The target is a bacterial GNAT family N-acetyltransferase.

Target sequence: MHTDPAIAIHLDDAQQVAEATDLIARFGEDAPVEAAIRAGRMRDIGNVVHFCRWRQTGRLVALLVADTAVGTVH

Starting minibinder: SERERELLAQMRALIEELKRLRREHPRNPAETIAAIDEAEYMVADAKTEEDQEVAVKGIQEALALVKIVLAKKEREEAASGGGAN

Predicted complex (target, then binder):
Amino acid sequence: MHTDPAIAIHLDDAQQVAEATDLIARFGEDAPVEAAIRAGRMRDIGNVVHFCRWRQTGRLVALLVADTAVGTVH
Amino acid sequence: SERERELLAQMRALIEELKRLRREHPRNPAETIAAIDEAEYMVADAKTEEDQEVAVKGIQEALALVKIVLAKKEREEAASGGGAN
């Protein structure tokens, strides 16, 4: 069984959430913009798998940030 | 190559749904425009069955997430209003 990191991202929803959470921890409110920049970079070099990965991470970041707008965590 | 044709057909069907969603949400077209552009790029550039499988899953997730984002944006627009009340 051979594990390709790009393929593994689509086998586990928890991994996608962890990547989005990590981006939020590092970039705060700029996390959606950072994800968009990374996706654009992958598109420019023709890397479909990583383009798709960053686009999904960015959308998940937008959802997580919107949910925390309630502002009561901790 | 039958799987490749099926996967491409799935991607095209998802693009049709995104175009319909764009028409249903004329006030916030940017999210669906971005998702359509993304999906069309993947249809053109995903050449292996593995890349196509990734692309189908990614477009499915994009469609679901865009619907949620649009619903939240329209709620916020209704709440904030654009004029006097």

Nothing here is measured: every structure and every effect on binding is a prediction.

## Step 1: A62Q

Binder A62, on helix 3, only grazes target Q56 and R59. Against the target, A62Q makes for a worse predicted binder. The variant has no reliable pose, so crowding by the longer side chain is only a guess.

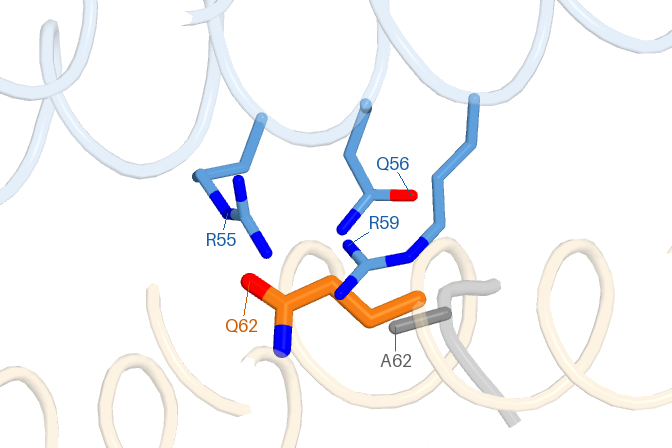
A62Q laid onto the parent's pose, with the old side chain gray, the new one orange, and target R55, Q56 and R59 blue. In every panel, a dashed line is a polar contact in that particular model; only those that persist from model to model count as bonds in the text.

## Step 2: E38K and A46K

Binder E38, on helix 2, lies against target F51 and R55 and forms salt bridges with R55 and R59, while loop residue A46 brushes target V48. In the double variant, the modelled interaction is weakened. No dependable pose emerges. Lysine facing two arginines should be repelled, but either mutation could be responsible.

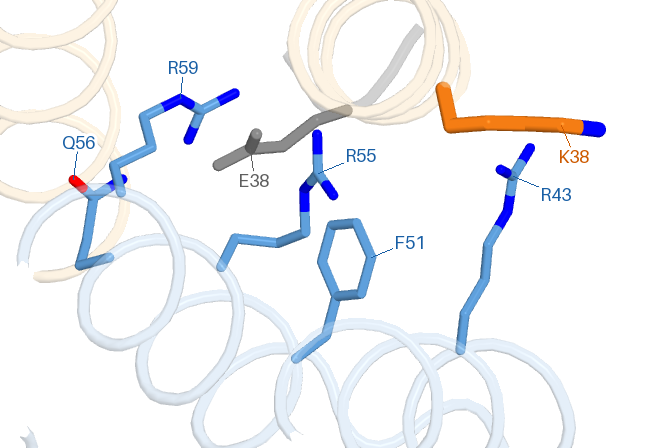
E38K laid onto the parent's pose, near target F51, R55 and R59.

## Step 3: E38Q

This time the binder's E38, partner to the two target arginines, changes alone. In the presence of E38Q, predicted binding is diminished. The binder cannot be placed with confidence, but glutamine keeps glutamate's size, which points to the lost charge.

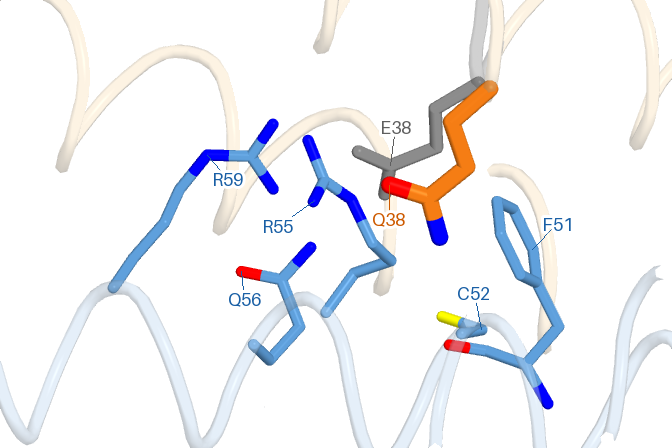
E38Q overlaid on the parent's pose, beside target F51, R55 and R59.

## Step 4: E38T

Threonine now replaces the glutamate that reaches target F51, R55 and R59. Relative to the parent sequence, E38T is expected to bind worse. The pose is again uncertain. All three replacements remove the negative charge, suggesting that this site needs an acid.

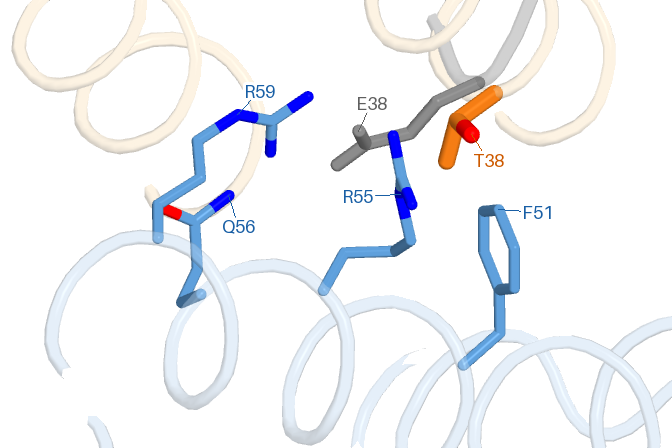
E38T overlaid on the parent's pose, with target F51, R55 and R59.

## Step 5: D45E

Binder D45, on helix 2, scarcely reaches target V48. D45E makes for a better predicted binder and enters the parent sequence. The glutamate is just as marginal against V48, but the pose shifts and binder E61 settles against target Q56. The benefit may come from that repositioning, since the local contact does not explain it.

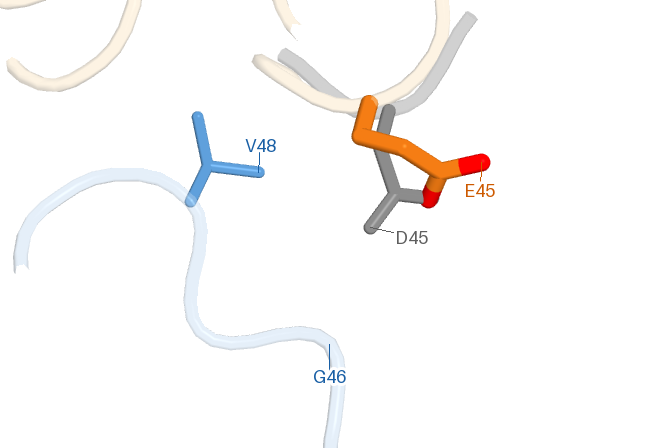
D45E beside target G46 and V48.

## Step 6: A64E and L65Y

On binder helix 3, A64 rests against target H10 and L65 against target R59. In the variant with both mutations, the computed interaction is strengthened, and both are carried forward.

Y65 spans target R59 and L63, while E64 has no stable partner. The pose shifts, and binder D37 gains a salt bridge with target R43. Target D12 loses both its bridge to binder K57 and its unfavorable closeness to binder E61. The broader aromatic surface plausibly helps, though the two mutations cannot be separated.

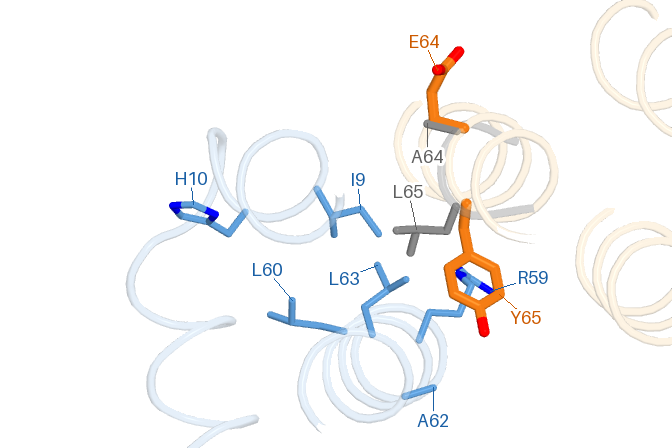
L65Y and A64E with target H10, R59 and L63.

## Step 7: E61Q and A62Q

Binder E61, on helix 3, contacts target Q56 and forms a salt bridge with R59, which binder A62 just skims. With E61Q and A62Q present, predicted binding is greatly diminished. Q61 hydrogen-bonds to target Q56, and Q62 to target R59. These neutral bonds may be poor substitutes for an ion pair, although A62Q was also unfavorable alone.

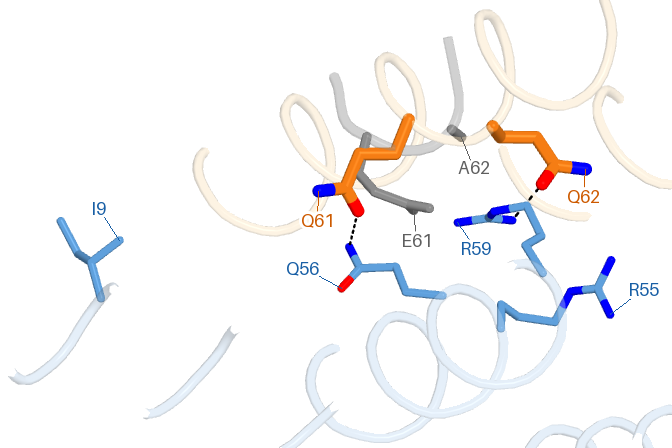
E61Q and A62Q near target Q56 and R59.

## Step 8: A62D and K72M

Binder A62 and K72, both on helix 3, make only glancing contact in this parent, with target R59 and A66 respectively. Relative to the parent sequence, the double mutant is expected to bind far worse. There is no trustworthy pose to explain why, but an extra acid near R59 evidently guarantees nothing.

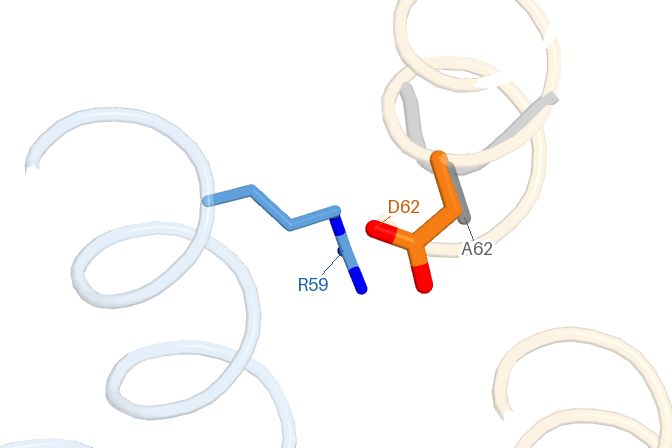
A62D laid onto the parent's pose, next to target R59.

## Step 9: E61G

This mutation removes the binder side chain that lies across target Q56 and pairs with R59. E61G makes for a worse predicted binder. Glycine hardly reaches R59, so the lost packing and salt bridge are likely causes, perhaps along with a less stable helix.

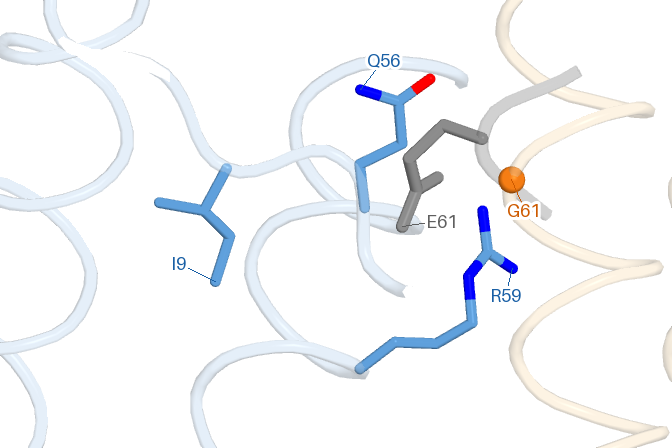
E61G with target Q56 and R59.

## Step 10: M42L

Binder M42, on helix 2, covers target V48, F51 and C52. In the M42L variant, the modelled interaction is strengthened, and this becomes the parent sequence. Leucine keeps F51 and C52, while binder E45 and D51 close in on target V48. The shorter, less flexible side chain may fit this hydrophobic patch more snugly.

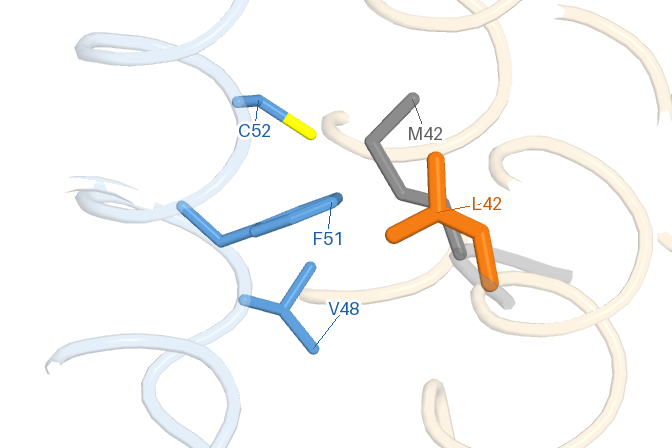
M42L against target V48, F51 and C52.

## Step 11: Y41E and E61A

Binder Y41, on helix 2, leans on target R43 and F51 and hydrogen-bonds to the R43 backbone; binder E61 holds target Q56 and R59. In the presence of both mutations, computed binding falls sharply. Neither new residue keeps a steady contact, and binder D37 loses its bridge to R43. Stripping two anchors probably explains the drop, in unknown proportions.

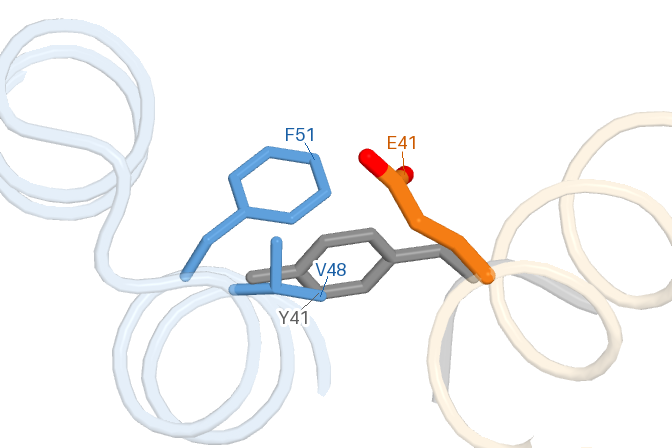
Y41E near target V48 and F51, with the old binder laid onto the new pose.

## Step 12: E61P

Proline replaces binder E61, the partner of target Q56 and R59. Relative to the parent sequence, E61P is predicted to bind far worse. It still touches Q56, but the salt bridge goes, as do binder Y41's hydrogen bond and the contacts of binder E45 and D51 with target V48. Such distant losses suggest that proline distorts helix 3.

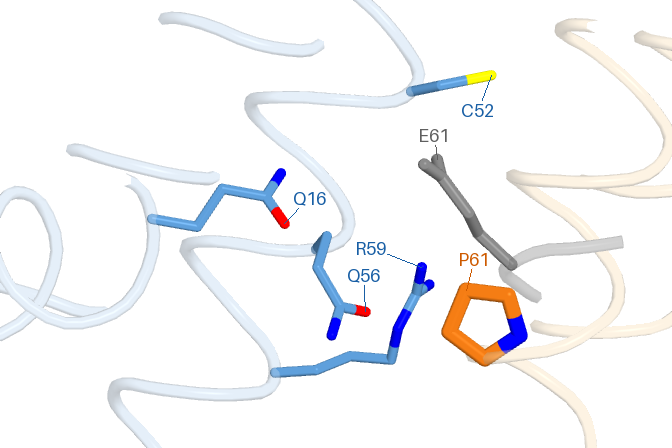
E61P beside target Q56 and R59.

## Step 13: A46V and Y65D

Binder A46 sits at the fringe of target V48, and Y65 covers target R59 and L63. Together, A46V and Y65D make for a much worse predicted binder.

V46 now meets V48, and D65 forms a salt bridge with R59 and a hydrogen bond with target H10. However, the L63 contact disappears, along with both polar links to target R43 and binder E45's contact with V48. The new bonds apparently cannot repay these losses, whichever mutation causes them.

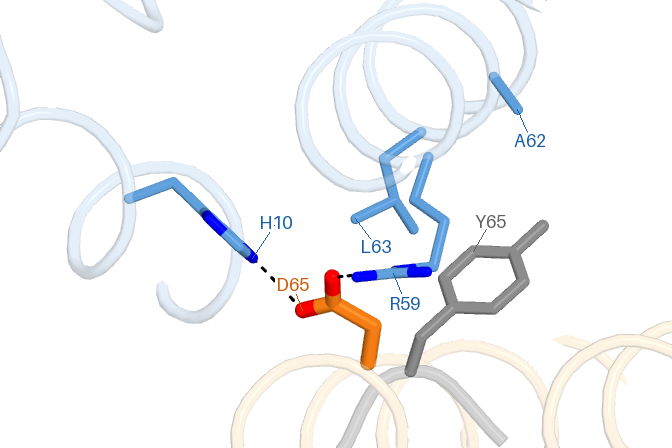
Y65D among target H10, R59 and L63.

## Step 14: E45L and E61K

Binder E45 rests on target V48, and E61 engages target Q56 and R59. In the double variant, the predicted interaction is roughly preserved, and the parent sequence stays.

L45 contacts target G46 and V48. K61 lies against target H10 and Q56 and pairs with D12, while binder D37 loses its bridge to target R43. Either the new ion pair or the leucine's packing may offset the loss of E61.

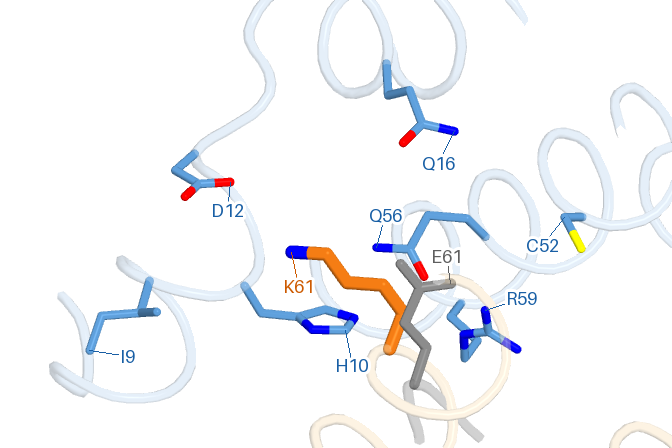
E61K with target H10, D12, Q56 and R59.

## Step 15: D51W and E61N

On binder helix 3, D51 touches target V48, while E61 meets target Q56 and R59. With D51W and E61N present, modelled binding is diminished. W51 stays on V48, and N61 keeps Q56 but offers R59 only a hydrogen bond. Binder Y41's hydrogen bond and E45's packing also lapse. Lost charge, tryptophan's bulk, or both could be at fault.

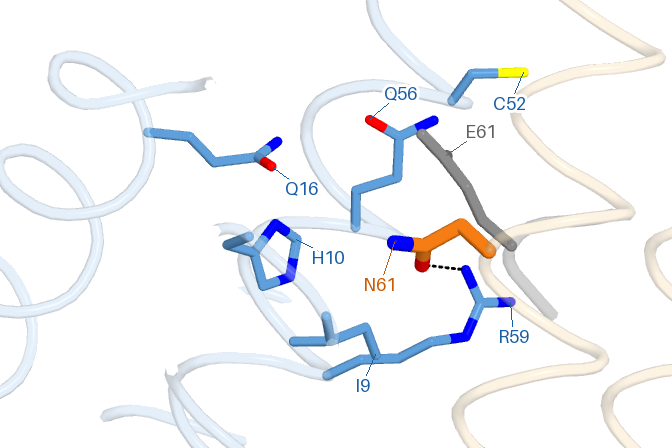
E61N near target Q56 and R59.

## Step 16: D37N

Binder D37, on helix 2, forms a salt bridge with target R43. Relative to the parent sequence, D37N is expected to bind about the same, and it is not kept. Asparagine finds no lasting contact, so the bridge seems to contribute little.

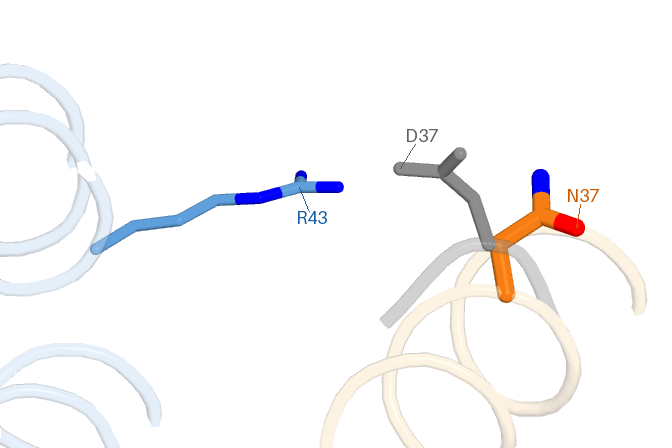
D37N beside target R43.

## The overall best design

The best of the series is the step 10 variant, carrying M42L, D45E, A64E and L65Y. It is predicted to bind far better than the start, with a confidently modelled interface.

Final sequence: SERERELLAQMRALIEELKRLRREHPRNPAETIAAIDEAEYLVAEAKTEEDQEVAVKGIQEALEYVKIVLAKKEREEAASGGGAN

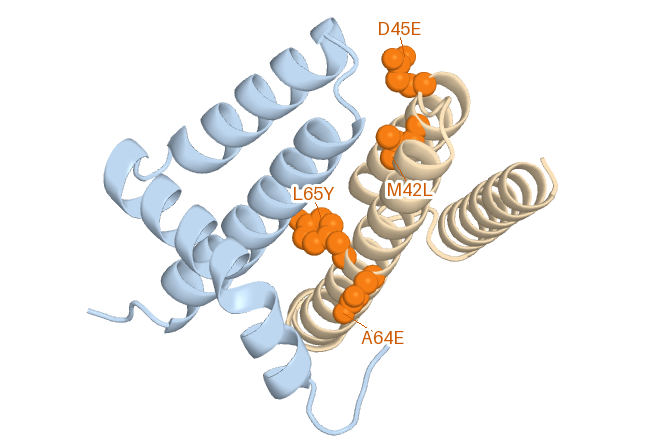
The final complex, with the target pale blue, the binder pale orange, and side chains that differ from the start as orange spheres.

## What this target wants

On binder helix 2, the predictions favor an acid at 38 facing target R55 and R59, leucine at 42 against target F51 and C52, and glutamate over aspartate at 45. Tyrosine at 41 appears to suit target R43 and F51, though it is never changed alone, while the charge at 37 looks dispensable.

On helix 3, they favor glutamate at 61 for target R59, with lysine tolerated alongside E45L. They also favor a small residue at 62 and, in company with E64, tyrosine at 65 across target R59 and L63. Binder D51 and V54 cover target V48, V49 and C52, and binder K72 pairs with target D67, but their individual worth is untested.

The changes to avoid are removing the charge at 38, enlarging 62, putting glycine or proline at 61 and, more tentatively, trading either interface tyrosine for an acid.